The target is a bacterial DUF1572 domain-containing protein.

Target sequence: MNAGHVFLEDARAQFKKYKNMAERAMAQVSDEDLFREATESGNSMAIIAKHMAGNMCSRWTDFLTTDGEKETRNRDDEFEMEPNWSRKDVLAYWETGWERLFEAVNPLMPSDLARTVTIRGEDHLVLVAISRQLTHYASHVGQIILLARSFTGKDWESLSIPRGQSEEFNAQYWGSRKASRPDFQA

Starting binder sequence: MSDFDLDNLSEEEEADFLLMLMDKPKLILYFSAQGVKSDEDYEKEFIAYMKKNGYSESIIKLAKKFFKSL

Here is the predicted structure of the unmutated complex.
Amino acid sequence: MNAGHVFLEDARAQFKKYKNMAERAMAQVSDEDLFREATESGNSMAIIAKHMAGNMCSRWTDFLTTDGEKETRNRDDEFEMEPNWSRKDVLAYWETGWERLFEAVNPLMPSDLARTVTIRGEDHLVLVAISRQLTHYASHVGQIILLARSFTGKDWESLSIPRGQSEEFNAQYWGSRKASRPDFQA
Amino acid sequence: MSDFDLDNLSEEEEADFLLMLMDKPKLILYFSAQGVKSDEDYEKEFIAYMKKNGYSESIIKLAKKFFKSL
Repeated sequence: MNAGHVFLEDARAQFKKYKNMAERAMAQVSDEDLFREATESGNSMAIIAKHMAGNMCSRWTDFLTTDGEKETRNRDDEFEMEPNWSRKDVLAYWETGWERLFEAVNPLMPSDLARTVTIRGEDHLVLVAISRQLTHYASHVGQIILLARSFTGKDWESLSIPRGQSEEFNAQYWGSRKASRPDFQA
Repeated sequence: MSDFDLDNLSEEEEADFLLMLMDKPKLILYFSAQGVKSDEDYEKEFIAYMKKNGYSESIIKLAKKFFKSL
């Protein structure tokens, strides 16, 4: 098993799971609560989704050939809700961001992982650039889940959080050599 | 700071490094969904996980050095 191939397949699967989990969380709340600002963070789920989509459009458009921080990006604007956006508008922008991400990551080959891209003019291995974005989006999806659960209360329908899924991936991709490594247990 | 020096890792250390990269975002999602808010708390929980799950000390040291970059 090529280690780079395993990493890429896992990364693609995790991105898909993050998208699905966030959507399932946002689908459990009313439109009012989707836009409701949390007192501790100040960001609504809608704002978090908008920010993620803006980040994705910047990082993933022409990923291998242009800087990950596009000159046209207005990051501060990502934290201000558009005056007339509905849930539909938020989700349309959300889909645009994910489309850019999958257009960039789906065709990658293991040999691309050792290439260098720039983000704000600083060099990053492609491997590291992908890992950074996995972590960044995972954190935001967790925030969306936390908010959605807090607004939904007793009606919350639990989502599968992938803390135990590393064991399955280890067995599938690393074989018996790594099969004894215990997975995440909470 | 420049890129990681992956050329000095043994084959087994390289595999552990990649496993760490695959595990980290899954754990961060879990911690975030539980209300963990600080990078310091994320790092503490992630390092504890690595020690519990048999990662080598060299990879744990690397993870500490580059936690925010990865």

All structures and binding effects described here were predicted by computation, and none was measured.

The first variant combined E12Q, K26N and L27S, and its predicted binding was essentially unchanged. Binder E12 gave up a salt bridge to target R177, and the small S27 kept little of leucine's contact with target F184. N26 lost lysine's salt bridge to target D10 but hydrogen-bonded to target Q14, Y18 and the backbone of P162 and R163, which may have offset the losses. The starting design remained the baseline.

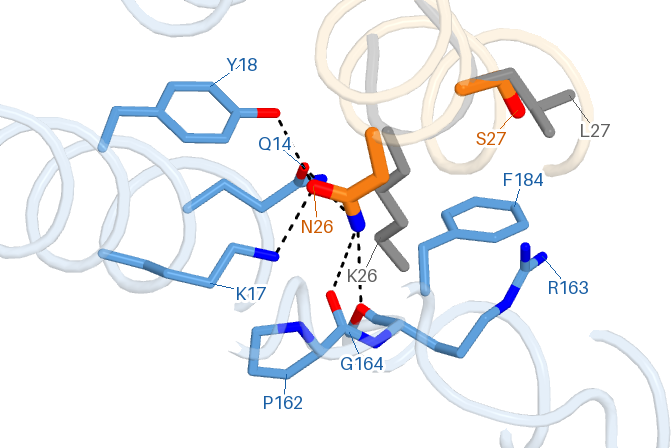
K26N and L27S near target Q14, Y18, P162, R163 and F184, with old side chains in gray, new ones in orange and target residues in blue. Only one of the repeated predictions is pictured each time, with dashes for its possible hydrogen bonds; the text counts only contacts that most of the models share.

K26E with K52E was computed to be strongly unfavorable. The binder could no longer be placed reliably on the target. K52, in the binder's second helix, had made no stable contact, whereas K26 had paired with target D10. Since neutral asparagine had been tolerated at 26, repulsion between glutamate and D10 is a plausible cause, although K52E was not tested separately.

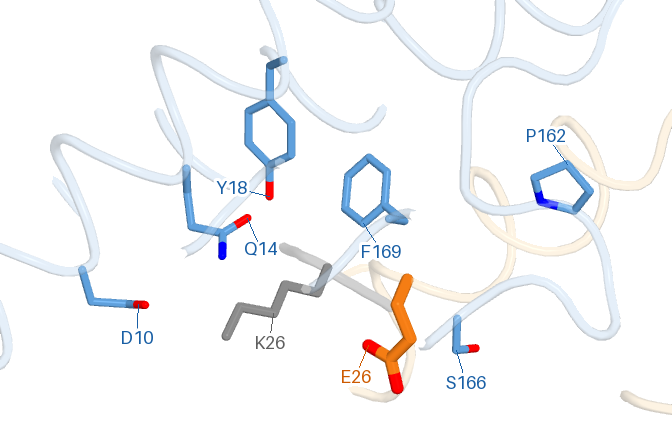
K26E with target D10, Q14 and Y18.

With P25G, S32Y and N53Y, the modelled interface deteriorated sharply. Glycine removed the ring that binder P25 had rested against target L134. Y32 still lay against target S139 and G142 but lost serine's hydrogen bonds to the backbone of S139 and Q143, and binder K26 let go of target D10. Y53 reached target A179 and P182, apparently too little to compensate.

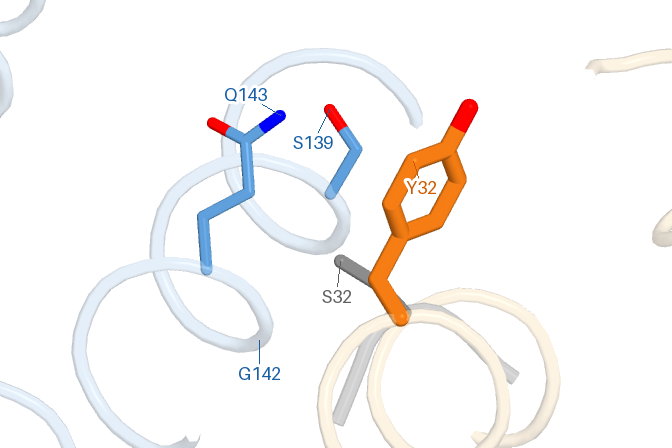
S32Y with target S139, G142 and Q143.

The variant carrying D3S, D23F and Y30L was a poorer predicted binder. Binder position 3 had no lasting contact before or after. F23 exchanged aspartate's hydrogen bond to target S166 for contact with target N170, while the shorter L30 lost tyrosine's contacts with target I161 and F184. Either change in the first helix could have contributed.

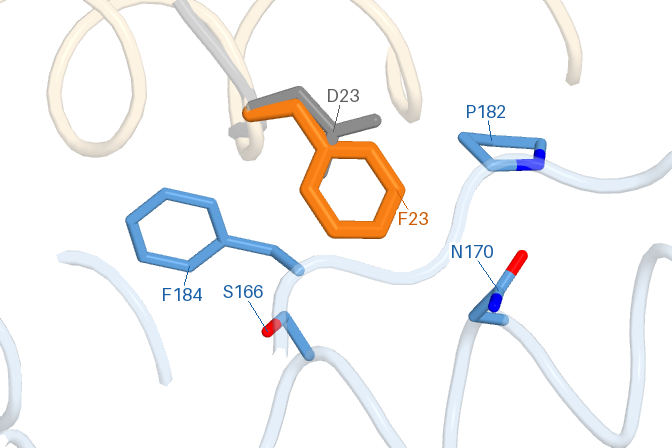
D23F with target S166 and N170.

A33F alone was computed to be unfavorable. Binder A33 had fitted against target G142 and I145, with a backbone hydrogen bond to target R149. Phenylalanine touched target I145, L146, R149 and A186, but lost both the G142 contact and the hydrogen bond. A small side chain probably lets the helix approach the target's glycine more closely than a ring allows.

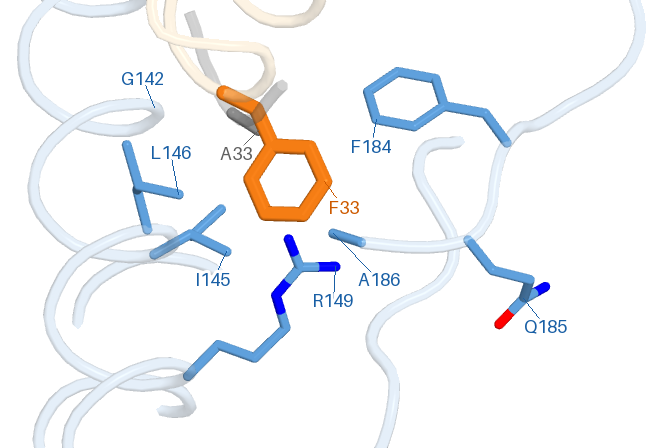
A33F with target G142, I145, L146 and R149.

The modelled interface also deteriorated with M22Q and P25A. Binder M22 had lain across target F7 and D10, its backbone hydrogen-bonded to target Q14. The polar Q22 kept D10 and bonded to target N170, but lost F7 and Q14. Because A25 still touched target L134, the contacts pointed more toward position 22, without isolating it.

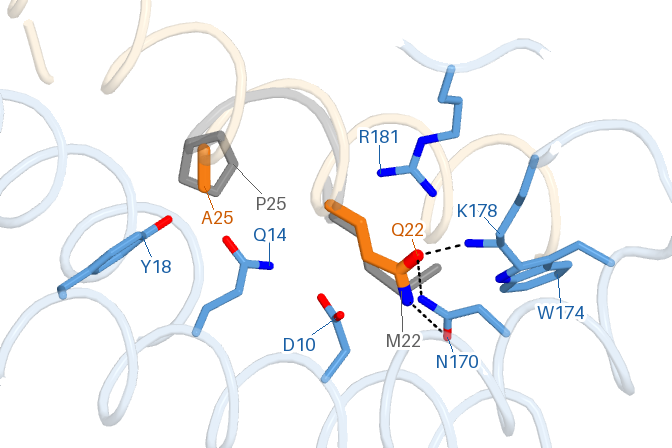
M22Q and P25A with target D10, Q14, Y18 and N170.

M22R by itself gave a poorer predicted binder. Arginine preserved the contact with target D10 and the backbone bond to target Q14, yet formed no salt bridge and no longer touched target F7. This suggested that methionine's flexible, nonpolar chain suits the aromatic neighbor better than a charged one does.

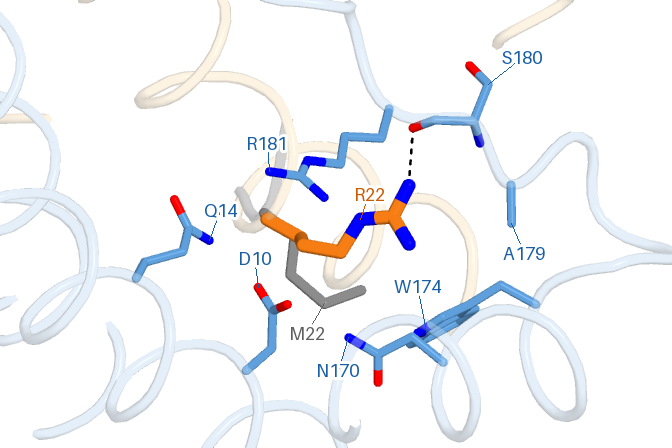
M22R with target D10, Q14 and N170.

Next came D23H, which was computed to be unfavorable. The hydrogen bond from binder D23 to target S166 disappeared, and histidine only grazed target N170. Both rings tried here had lost that bond, so a short hydrogen-bond acceptor appeared to fit best.

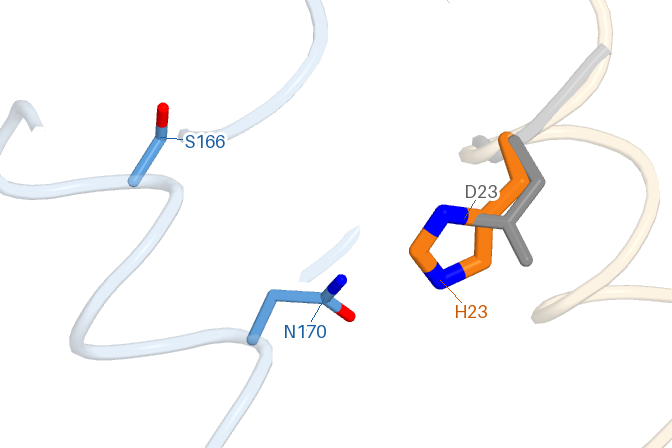
D23H with target S166 and N170.

L21K together with K37V made a much poorer predicted binder. No dependable bound arrangement emerged. Binder L21 had nestled among target F7, L127 and S131, while K37 sat in a loop without a stable contact. Putting a charge into that largely hydrophobic patch was the likelier cause, though the two mutations were not separated.

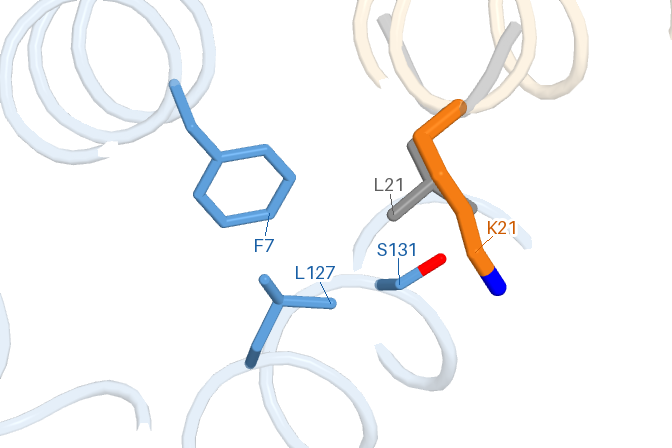
L21K with target F7, L127 and S131.

The single mutation P25I was computed to be highly unfavorable. Proline had sat against target L134, and with isoleucine the model found no convincing way to dock the binder. Hydrophobicity alone was evidently not enough. Proline's compact ring, or the constraint it places on the first helix, may be what this site needs.

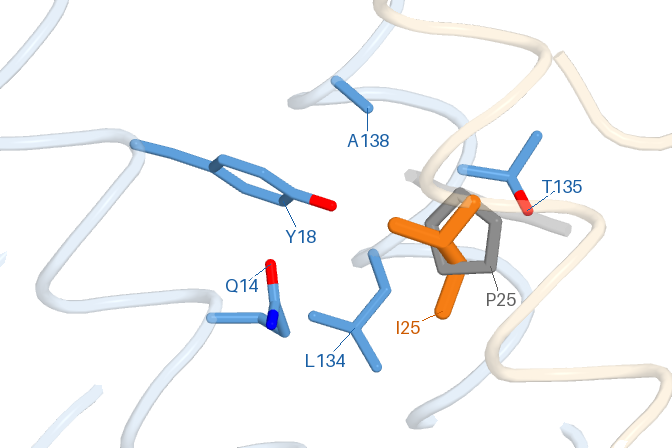
P25I with target Y18, L134, T135 and A138.

With L19K, the modelled interface improved. Binder L19 had only brushed target N170, W174 and R181, and the lysine ended up near target R177, a like charge, so its own contacts did not explain the gain. The binder also shifted on the target: its L29 gained target F184, and its Y30 traded target I161 for P182. That repositioning may have helped. L19K was carried forward into the baseline.

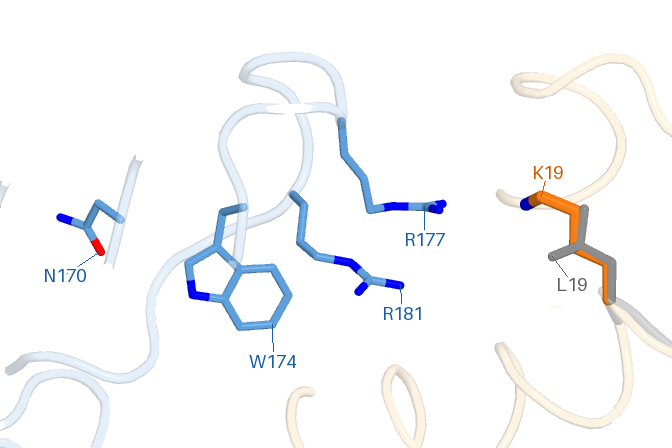
L19K with target N170, W174, R177 and R181.

Against this baseline, M22I, S32A and L70Q together gave a poorer predicted binder. The branched I22 kept target F7, D10 and Q14 but did not reach target V6 as methionine now had. A32 lost serine's hydrogen bonds. At the binder's C-terminus, Q70 gave up leucine's contact with target V128 and its backbone bonds to target S131 and T135. The cost could not be assigned to any one mutation.

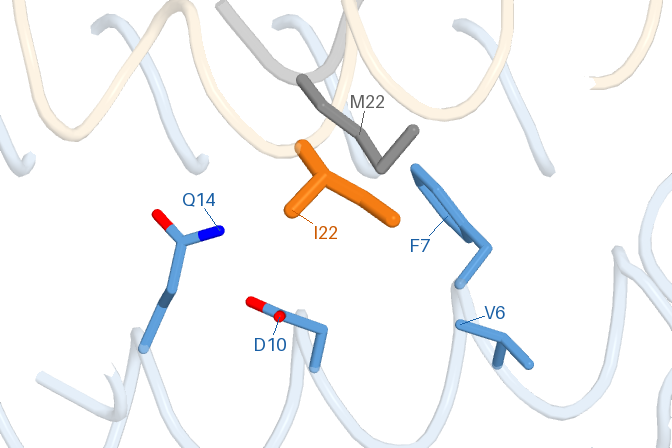
M22I with target V6, F7, D10 and Q14.

The combination of D3W, P25F and I28L was computed to be very unfavorable. W3 touched target A114 and L125 but lost the hydrogen bond to the L125 backbone that aspartate made in this baseline. F25 kept target L134 and added S131 and a backbone bond to Y18, while L28 kept target T135 and swapped S139 for A138. Nearby, binder L21 lost target L127 and binder M22 lost target V6, so the bulky ring at 25 may have unsettled its neighbors.

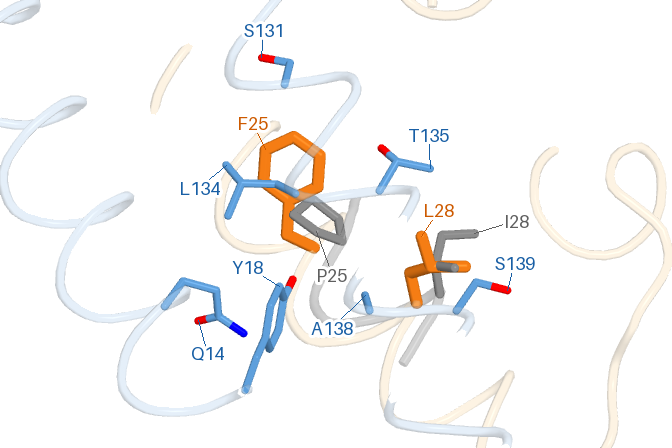
P25F and I28L with target Y18, S131, L134, T135, A138 and S139.

K24M paired with S69Y produced a better predicted binder. Binder K24 had scarcely met target T135, whereas methionine settled against it. In the third helix, S69 had only skimmed target V128 and R132; tyrosine lay against target H124 and made a backbone hydrogen bond to R132. Binder F66 also gained target V128 and S131, although binder L21 lost target F7 and binder L70 lost V128. Filling out two marginal contacts probably helped, and both mutations joined the baseline.

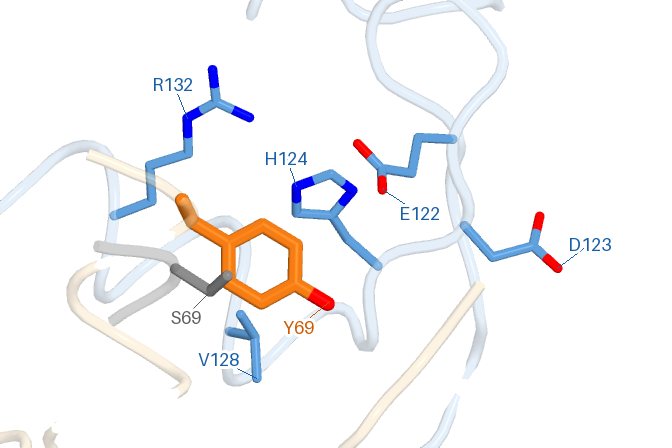
S69Y with target H124, V128 and R132.

The modelled interface improved with Y42Q, Y49W and L70Q. In the binder's second helix, Q42 preserved tyrosine's hydrogen bond to target S139, and the larger ring of W49 reached target A179, where Y49 had made no consistent contact. Q70 lost most of leucine's contact with target R132 and T135. Tryptophan supplied the evident new contact, but its effect was not isolated. All three mutations entered the baseline.

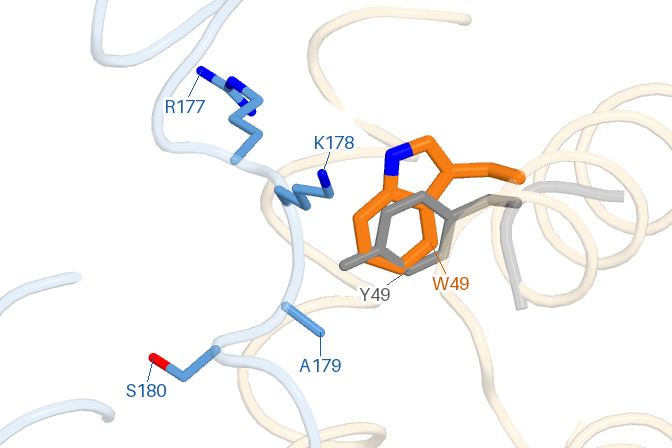
Y49W with target R177, K178, A179 and S180.

S2K, L18I and S32A left predicted binding about where it was. K2 lost serine's hydrogen bond to the backbone of target D123, I18 moved from target A3 to F7 while keeping L127, and A32 again stayed against target S139 and G142 without hydrogen bonds. New contacts from binder L6 to target L125 and from binder P25 to target Q14 and T135 may have compensated. Serine at 32 thus seemed dispensable in this setting, and the baseline stood.

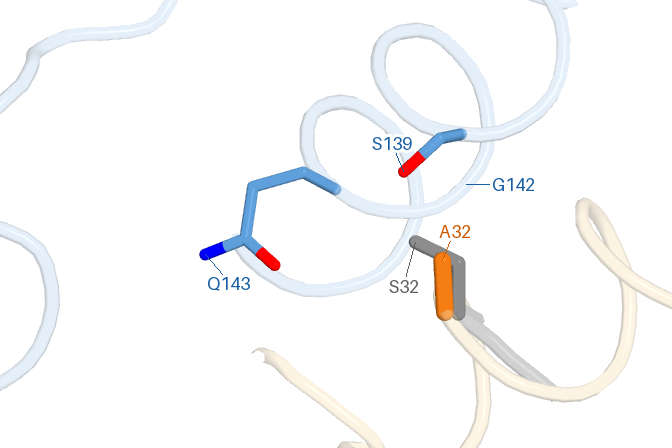
S32A with target S139, G142 and Q143.

L18I on its own was computed to be neutral. Isoleucine touched target F7 in place of leucine's partners A3 and L127, and binder L6 picked up target L125. One set of nonpolar contacts appeared to substitute for another, and the mutation was not kept.

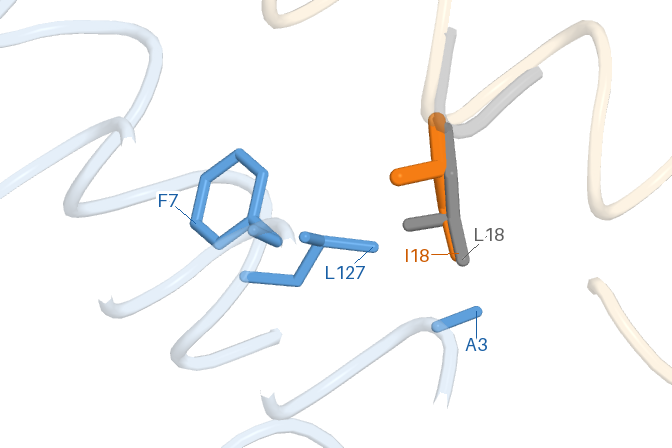
L18I with target A3, F7 and L127.

The best design overall carried L19K, K24M, Y42Q, Y49W, S69Y and L70Q. It was a far better predicted binder than the starting design, and its interface was modelled with confidence.

Final binder sequence: MSDFDLDNLSEEEEADFLKMLMDMPKLILYFSAQGVKSDEDQEKEFIAWMKKNGYSESIIKLAKKFFKYQ

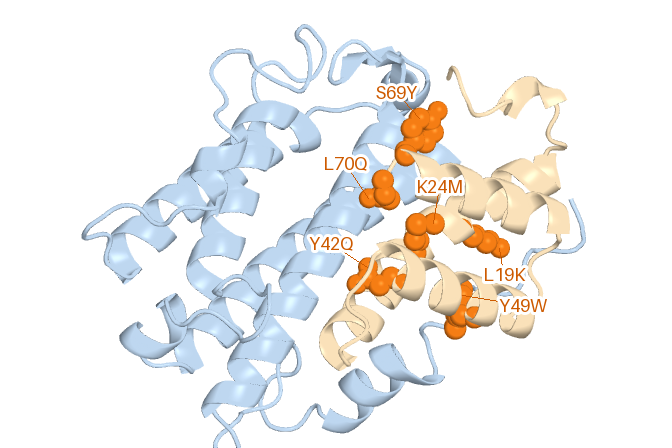
The final complex, with the target in pale blue, the binder in pale orange and the side chains that differ from the start as orange spheres.

For this target, the predictions favor a largely nonpolar face on the binder's first helix, laid against the target's helices. Binder positions 18 and 21 suit aliphatic side chains near target L127, with leucine or isoleucine acceptable at 18. Methionine is preferred at 22, across target V6, F7 and D10, and proline at 25, against target Y18 and L134. Binder M24 and I28 cover target T135, while binder L29 meets target Y18, M21, A138 and V141. Small residues fit beside target G142: serine or alanine at 32, and alanine at 33.

Around this core, the models favor aspartate at binder position 23 and lysine at 19, the latter for unclear reasons. Binder K26 pairs with target D10, though a neutral hydrogen-bonding residue may also serve, and binder Q42 bonds to target S139. The better predicted designs extended the interface with aromatic residues, binder W49 against target A179 and binder F66 and Y69 around target H124, V128 and R132, although these were never tested singly.

The predictions argue against replacing binder P25 or M22 and against rings at 23 or 33. With less certainty, because those mutations came in combinations, they also discourage a charge at 21, an acid at 26 and a bulky side chain at 32.